Biochemist: How does a small protein grip a site that combines a strand's polar backbone, greasy side chains and charged arginines? That is the problem posed by this universal stress protein from Enterobacterales.

The target sequence is: MYKTILVPIDLSEDNMSRLVIPHVEHFAKQEDAHIHFLAVLPPLSSFYGMGSLPVGHYPSETDRLRHAEAGLRQVAASFNLPDDRVDCHVAIGAPRDRILEQAQSIAADLIIVASHRPDITTYLLGSTAASVVRHATSAVLVIR

The starting minibinder, 64 residues long, is: SPVKVVEIVDEKGNLYKFVQYKDGKAILTVRKIKNGKVEYYTKEFDADSDDVIDILLLFIKLLD

Computed backbone of the complex, before any changes:
């Protein structure tokens, strides 16, 4: 069935990450799939919309990536998965672009995304999920 | 072999599956849970893969 699965994780949205747990655990345990987690960080330019810090207090790109990887590994540990079935990846950029690029890089055959909307009958998918559905060459599973 | 496979699971446990093949034919399969009963719907189309979101939304609205 599916053997190489990409699971994008939004480190800022704890509840959304929890929605995918039972599905990811099913594939890893029942179908022996290899699970690749991906966290995508915003570029430094997004700090313009946040509270300002003194010059020299912004984290380096290397520090941001290191902290995100640690956070992603903590999230991955909350999934009850075999250790030899998990890899973690971090990237900086737009989630839609980095997800599609990572899926190609690992030759993913499935992407599992969470996308919450209040009423599925009235609303489109979130912009990231919609872009992945439209553009992925792999299968896509959307969890609402 | 399929060129497009998309599945959506909603919070009610309904499953919406879209599959498209190289010849342009597509199949939508819906498993709805309604009043403790499982209802299945299948529809075949000629569709472009770029239409997948619109097709899914249309059938979600139609079957609600």
């Amino acid at each position: 069935m599916y053997k190489t699965i990409l699971v994008p994780i939004d480190l800022s949205e704890d509840n959304m990450s929890r929605l995918v747990i039972p599905h990811v655990e099913h594939f890893a345990k029942q179908e022996d799939a290899h699970i690749h987690f991906l966290a995508v960080l915003p570029p430094l330019s997004s700090f313009y919309g946040m509270g300002s810090l003194p010059v020299g207090h912004y984290p380096s790109e290397t520090d941001r990536l290191r902290h995100a990887e640690a956070g992603l590994r903590q999230v991955a540990a909350s999934f009850n998965l075999p250790d030899d079935r998990v890899d973690c990846h971090v990237a900086i950029g737009a989630p839609r672009d980095r997800i599609l690029e990572q899926a190609q890089s690992i030759a993913a055959d499935l992407i599992i995304v969470a996308s919450h909307r209040p009423d599925i009958t009235t609303y489109l998918l979130g912009s990231t999920a919609a872009s992945v559905v439209r553009h992925a060459t792999s299968a896509v599973l959307v969890i609402r | 072999s399929p060129v497009k496979v998309v599945e959506i699971v909603d919070e009610k446990g309904n499953l919406y599956k879209f599959v498209q093949y190289k010849d342009g034919k597509a199949i939508l399969t819906v498993r709805k849970i309604k009043n403790g009963k499982v209802e299945y719907y299948t529809k075949e189309f000629d569709a472009d893969s770029d239409d997948v979101i619109d097709i899914l939304l249309l059938f979600i609205k139609l079957l609600d």

Structural biologist: The binder's first strand pairs with the target strand running from A139 to I143, while its helix lies against a neighbouring target helix and loop. All structures and binding effects here are computed, and experiments might show something different. Each step is compared with the reference, the best design so far.

Biochemist: Binder I8, on the pairing strand, rests against target V142 and R144. What does I8D do?

Structural biologist: Predicted affinity falls sharply, so I8 stays. No reliable binding arrangement emerges. Aspartate probably removes hydrophobic packing and brings a charge that is costly to bury.

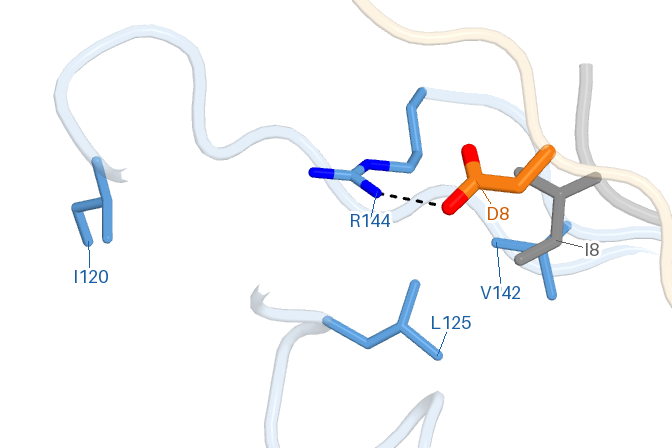
I8D near target I120, L125, V142 and R144, with the old side chain gray, the new one orange and target residues blue. The close-ups each come from a single predicted structure, whose polar contacts are dashed; the text goes by what most predictions agree on, which may be fewer bonds.

Biochemist: Binder loop residue E11 makes a backbone hydrogen bond with target R144. What about E11K?

Structural biologist: It scores level with the reference and is not kept. The binder shifts, and its K11 touches target S138. The negative charge seems dispensable.

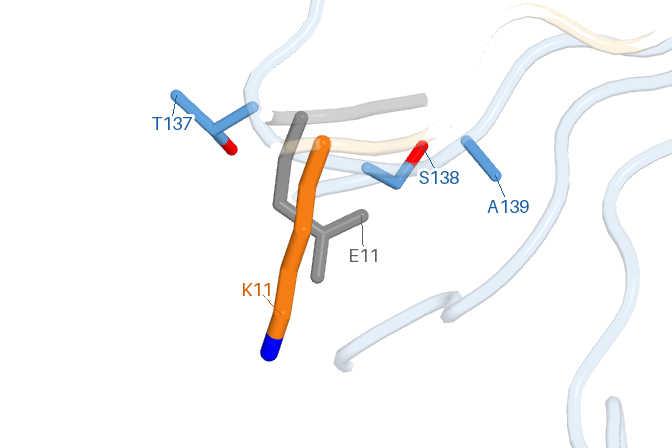
E11K near target T137, S138 and A139, with the old binder laid onto the new pose.

Biochemist: Binder K4 hydrogen-bonds to the backbone of target V133, R134 and A136, and I60 in the binder helix touches target I120. How do K4L and I60K fare together?

Structural biologist: Predicted binding is much weaker, and both are dropped. The binder's placement becomes uncertain. Leucine's side chain cannot donate hydrogen bonds, and lysine puts charge at a greasy contact, so either could be responsible.

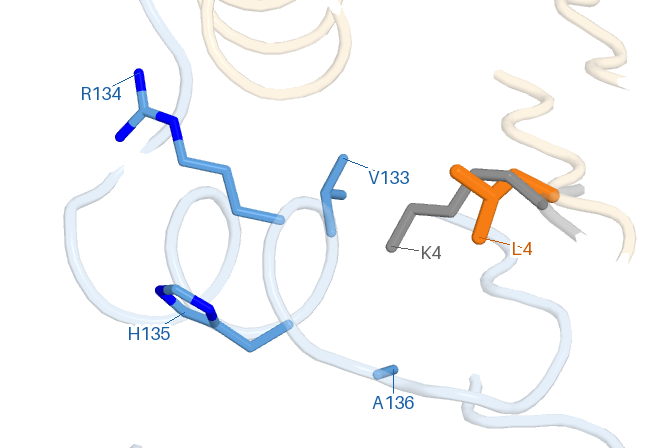
K4L near target V133, R134, H135 and A136, with the variant laid onto the earlier design's pose.

Biochemist: Binder E7 pairs with the backbone of target V140 and V142 and lies against L141. What happens with E7L?

Structural biologist: Predicted affinity rises, making this the reference. L7 keeps the same contacts, although binder L57 loses target L124. Backbone pairing does not require glutamate, and leucine is probably a better neighbour for the target's hydrophobic L141.

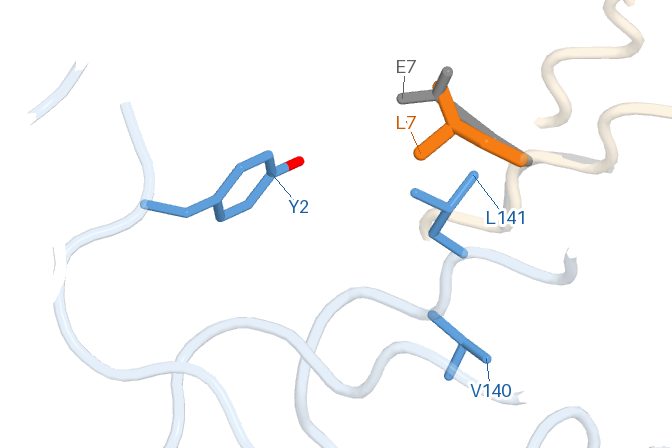
E7L beside target Y2, V140 and L141.

Biochemist: Binder V9 touches target H23 and I143 and pairs with V142 and R144. Binder F59 has no stable target contact, and I60 meets target I120. What of V9I, F59Y and I60M?

Structural biologist: The combination is predicted to be helpful, and all three enter the reference. I9 keeps the pairing and sits against target L141 and I143. M60 meets target L124, Y59 has no lasting partner, and binder L57 loses a contact with target T121. Isoleucine may cover the hydrophobic strand more fully, but the credit cannot be divided.

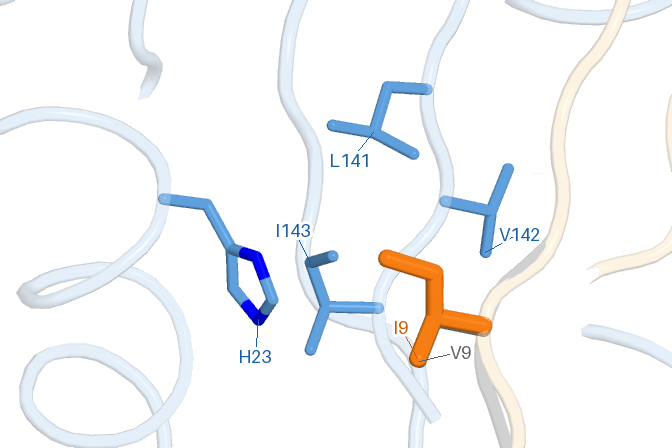
V9I among target H23, L141, V142 and I143.

Biochemist: Binder K4 bonds to the target backbone, while L56 only grazes target L124. What follows from K4Y with L56I?

Structural biologist: The pair scores far below the reference and is discarded. Y4 touches target V133 and bonds to its backbone, but the bonds to R134 and A136 disappear. I56 has no stable contact, and other binder helix contacts rearrange. Tyrosine's hydroxyl probably cannot replace lysine's ammonium group, though I56 may contribute too.

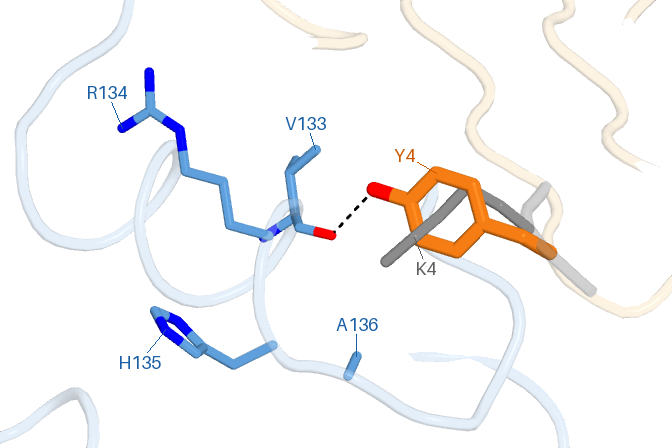
K4Y beside target V133, R134, H135 and A136.

Biochemist: Binder K22 sits in a loop with no persistent target contact. Does K22P matter?

Structural biologist: It is predicted to be harmless, but is not adopted. P22 also stays off the target. Some binder helix contacts change, with no evident link to the proline.

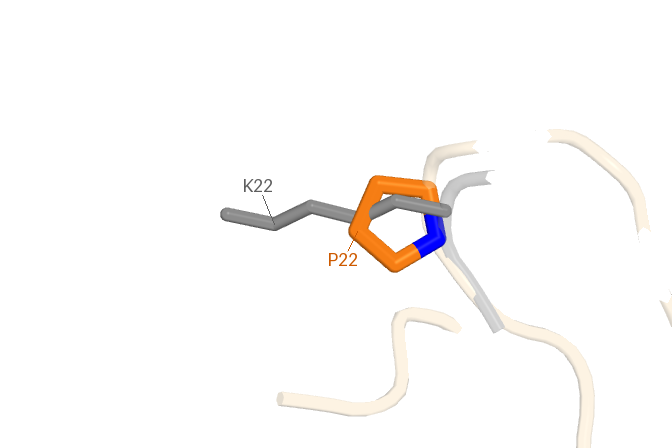
K22P, with no target residue close enough to be drawn.

Biochemist: In the reference, binder L57 lies against target I120 and L124. How about L57E?

Structural biologist: Predicted affinity is about unchanged, and L57 stays. E57 still touches target L124, while binder I53 gains target A130. Perhaps this position is exposed enough for glutamate to pack with its carbon atoms and leave its charge in water.

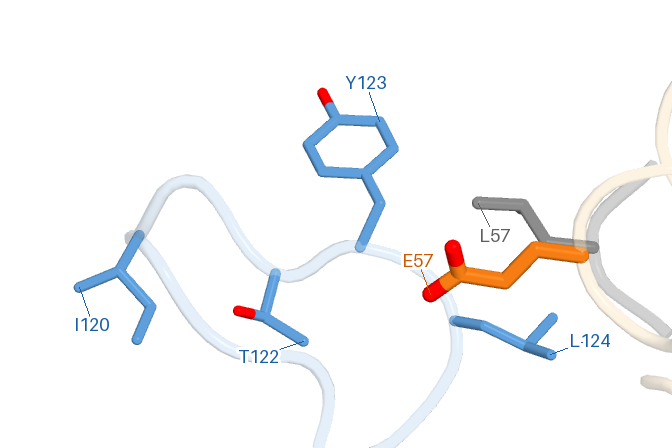
L57E near target I120, T122, Y123 and L124.

Biochemist: Binder V6 touches target V133, E11 has a backbone bond and a salt bridge to target R144, and D51 forms a salt bridge with target R134. What do V6L, E11S and D51L do?

Structural biologist: Predicted binding is weaker, so none is kept. L6 reaches target V140 as well as V133, S11 retains the backbone bond, and L51 has no stable contact. Losing the salt bridges may outweigh the added packing, although the substitutions are not separated.

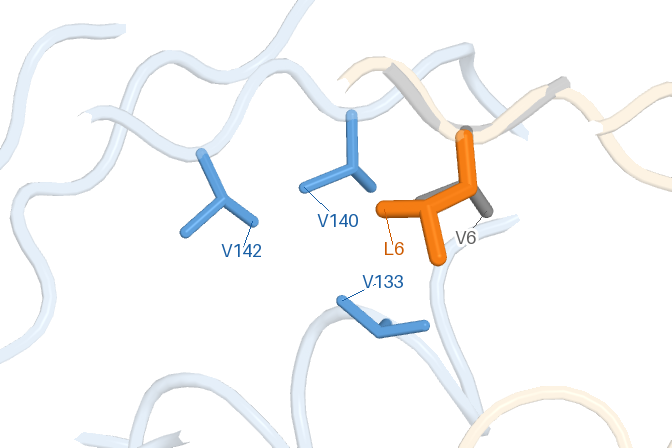
V6L beside target V133, V140 and V142.

Biochemist: Binder K4 holds the target backbone, and L7 and I9 pair with the target strand, covering its L141 and I143. What about K4Y, L7F and I9F?

Structural biologist: Predicted affinity falls steeply, and the reference stands. The complex has no dependable geometry. The rings may crowd the strand, but losing the lysine could be enough.

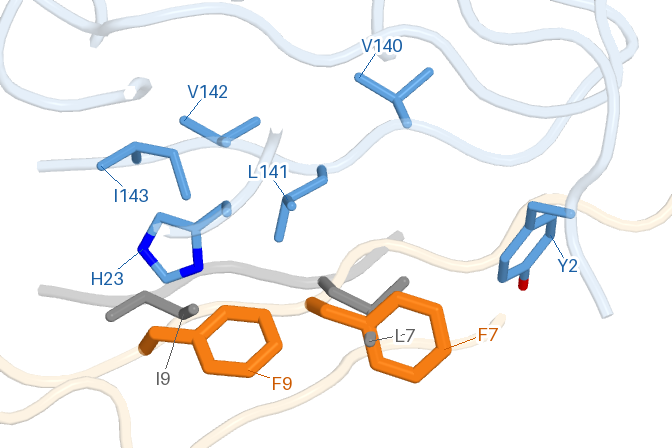
I9F and L7F near target Y2, H23, L141 and I143.

Biochemist: And K4M, L7I and D10L? Binder K4 and L7 have those same contacts, while D10 just brushes target R144.

Structural biologist: This set is predicted to be very harmful and is left behind. Again the binder cannot be placed reliably. Methionine resembles lysine in length but lacks its donor group, which is one plausible cause.

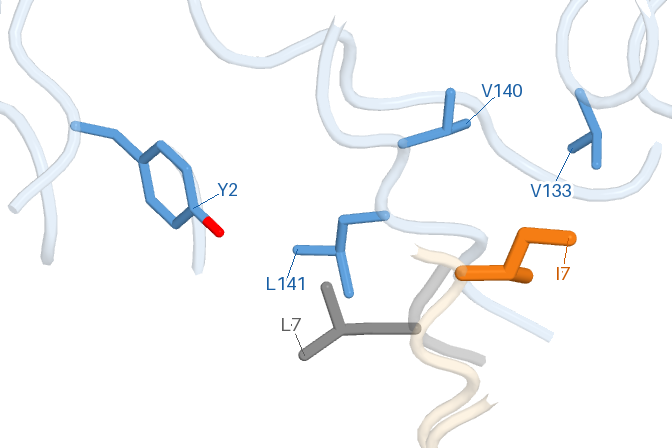
L7I near target Y2, V133, V140 and L141.

Biochemist: Binder loop residue D48 has no regular target partner, and I53 in the helix meets target L124, V133 and R134. How does D48T with I53V compare?

Structural biologist: It scores above the reference and replaces it. T48 stays off the target, while V53 nestles among target L125, A130, V133 and R134. Binder V52 gains target V133, K61 gains target Y123, and M60 trades target L124 for R144. The smaller valine may let the helix settle better, though T48 could contribute.

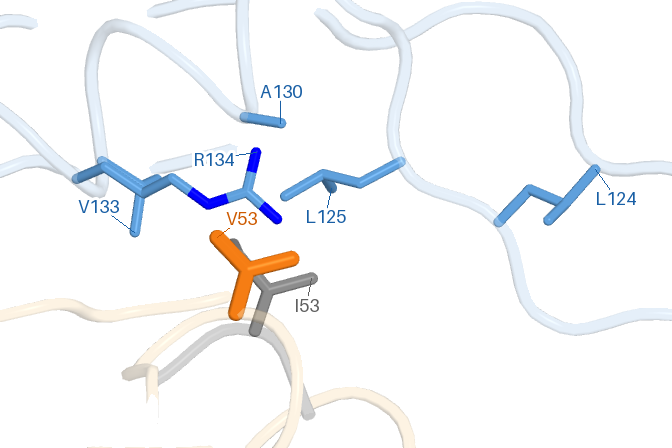
I53V among target L124, L125, A130, V133 and R134.

Biochemist: Binder D54 skims target R134, M60 rests on target R144, and D64 touches and hydrogen-bonds to target Y123. What comes of D54S, M60H and D64P?

Structural biologist: Predicted binding is far weaker, so all three are rejected. S54 and P64 lack stable contacts, H60 meets target I120 and L124, and binder K61 loses target Y123. Releasing that tyrosine or placing polar histidine against greasy residues might explain it.

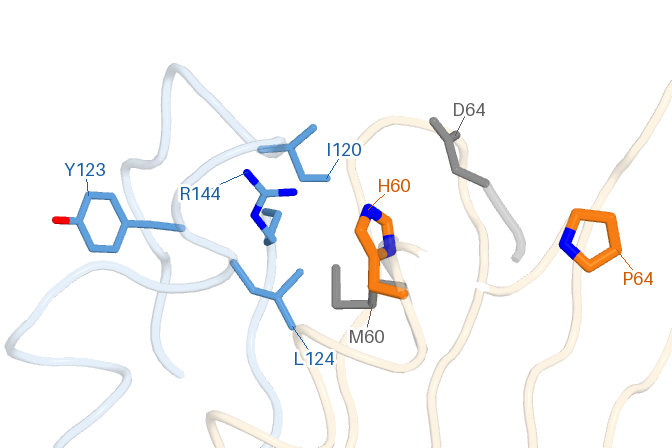
M60H and D64P near target I120, Y123, L124 and R144.

Biochemist: What does D64N alone do, given that aspartate's bond to target Y123?

Structural biologist: It scores about the same, and D64 remains. N64 makes no lasting contact, which suggests that the bond matters little and that its loss alone does not explain the previous step.

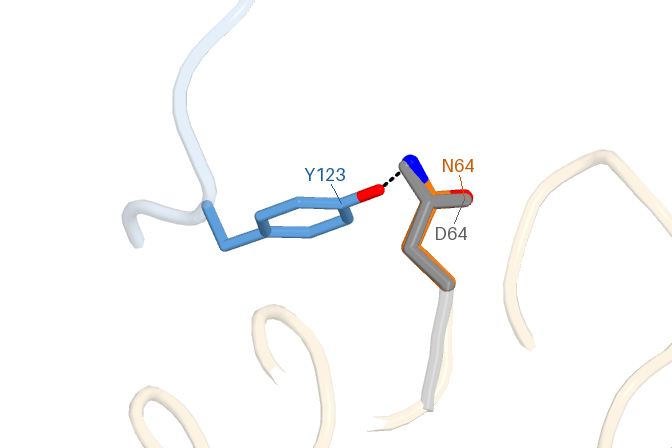
D64N beside target Y123.

Biochemist: And K4A alone, where the binder's lysine bonds to the backbone of target V133, R134 and A136?

Structural biologist: Predicted affinity falls a long way, so K4 stays. A4 has no stable target contact. This substitution isolates the lysine, which probably caps the end of the target helix, where free carbonyl oxygens favor a positive hydrogen-bond donor. That also fits the results with leucine, tyrosine and methionine.

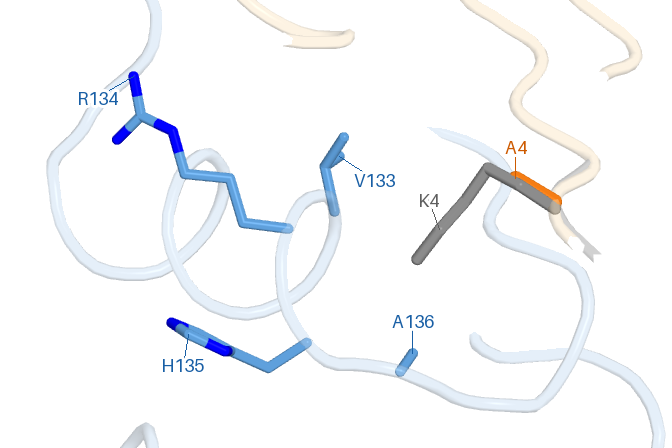
K4A near target V133, R134, H135 and A136.

Biochemist: Binder D10 lightly touches target R144, and V53 sits among target L125, A130, V133 and R134. What about D10W with V53L?

Structural biologist: The variant scores well below the reference, a large loss, and is dropped. The binder strand appears to slip by one residue: W10 takes over pairing with target V142 and R144 and touches H23 and I143, while binder V6 pairs with target V140. K4 loses its bonds, and L53 loses target R134. Tryptophan may favor the shifted alignment, or leucine may displace the helix.

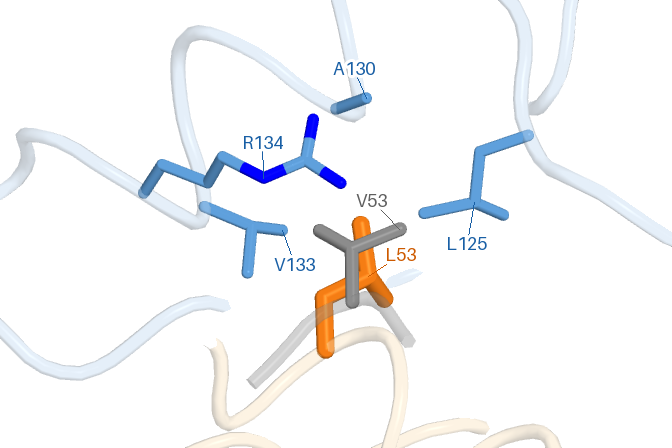
V53L among target L125, A130, V133 and R134.

Biochemist: Binder K4 bonds to the target helix end, I9 pairs with the target strand over L141 and I143, and E11 now grazes target R144. How do K4I, I9Q and E11D fare?

Structural biologist: Together they are predicted to be strongly harmful, and none carries forward. No convincing complex forms. Removing the lysine may suffice, and polar glutamine probably suits the greasy strand poorly.

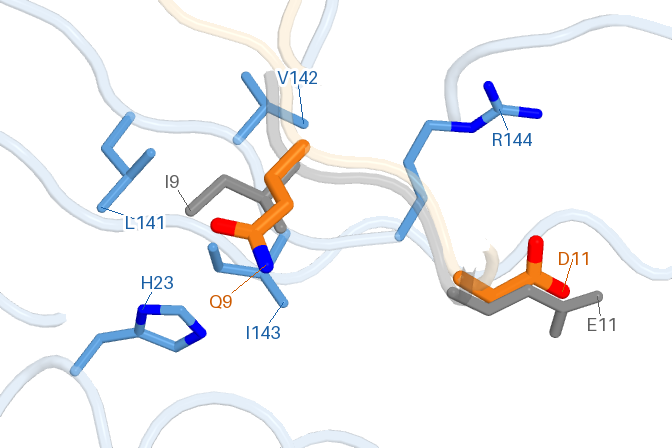
I9Q and E11D near target H23, L141, I143 and R144.

Biochemist: Binder V6 contacts target V133, and K61 contacts target Y123. What happens with V6A and K61E?

Structural biologist: Predicted affinity holds about steady, and the reference is retained. A6 only brushes target V133 and V140, while E61 still meets target Y123. Target R134 gains packing from binder V52 and a salt bridge from binder D54, which may offset the smaller side chain.

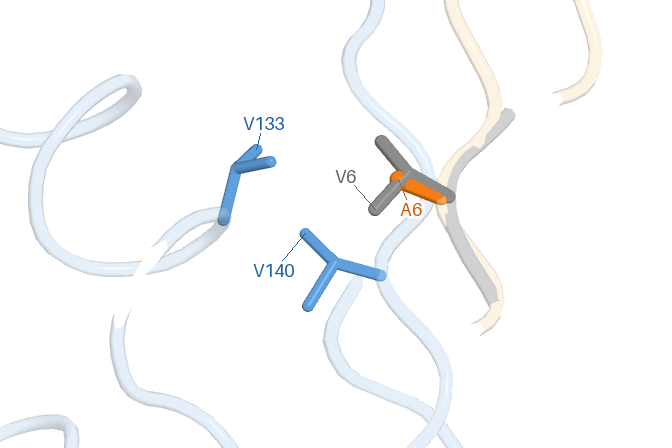
V6A beside target V133 and V140.

Biochemist: Which design is best overall?

Structural biologist: The one carrying E7L, V9I, D48T, I53V, F59Y and I60M. Its predicted binding is much stronger than the starting design's, and its interface is modelled with confidence.

Its sequence is: SPVKVVLIIDEKGNLYKFVQYKDGKAILTVRKIKNGKVEYYTKEFDATSDDVVDILLLYMKLLD

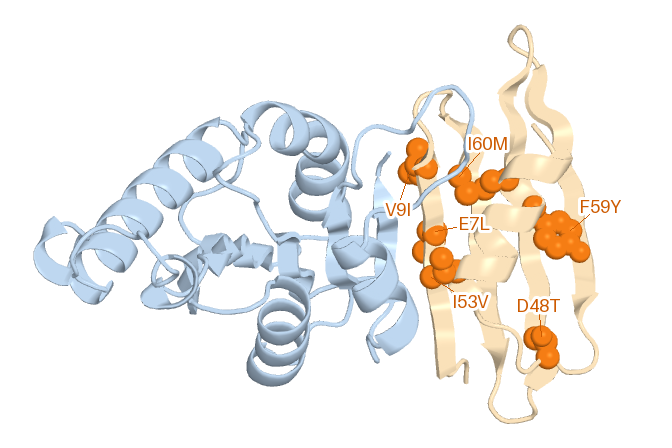
The whole final complex, with the target pale blue, the binder pale orange and side chains that differ from the start as orange spheres.

Biochemist: So what does this target want from a binder?

Structural biologist: The predictions favor a strand that pairs through binder positions 5, 7 and 9 with target V140, V142 and R144, plus lysine at position 4 to bond with the end of the target helix. They favor hydrophobic side chains along that strand: leucine at 7, isoleucine at 8 and probably isoleucine at 9. In the binder helix, compact valine at 53 and methionine at 60 look suitable, as does the nearby D51 facing target R134, though that evidence comes from combined substitutions. Binder positions 11, 22, 57, 61 and 64 tolerate at least some change. The predictions argue against replacing K4 or putting aspartate at 8 and, less directly, against bulky aromatics that could crowd the strand or shift its pairing.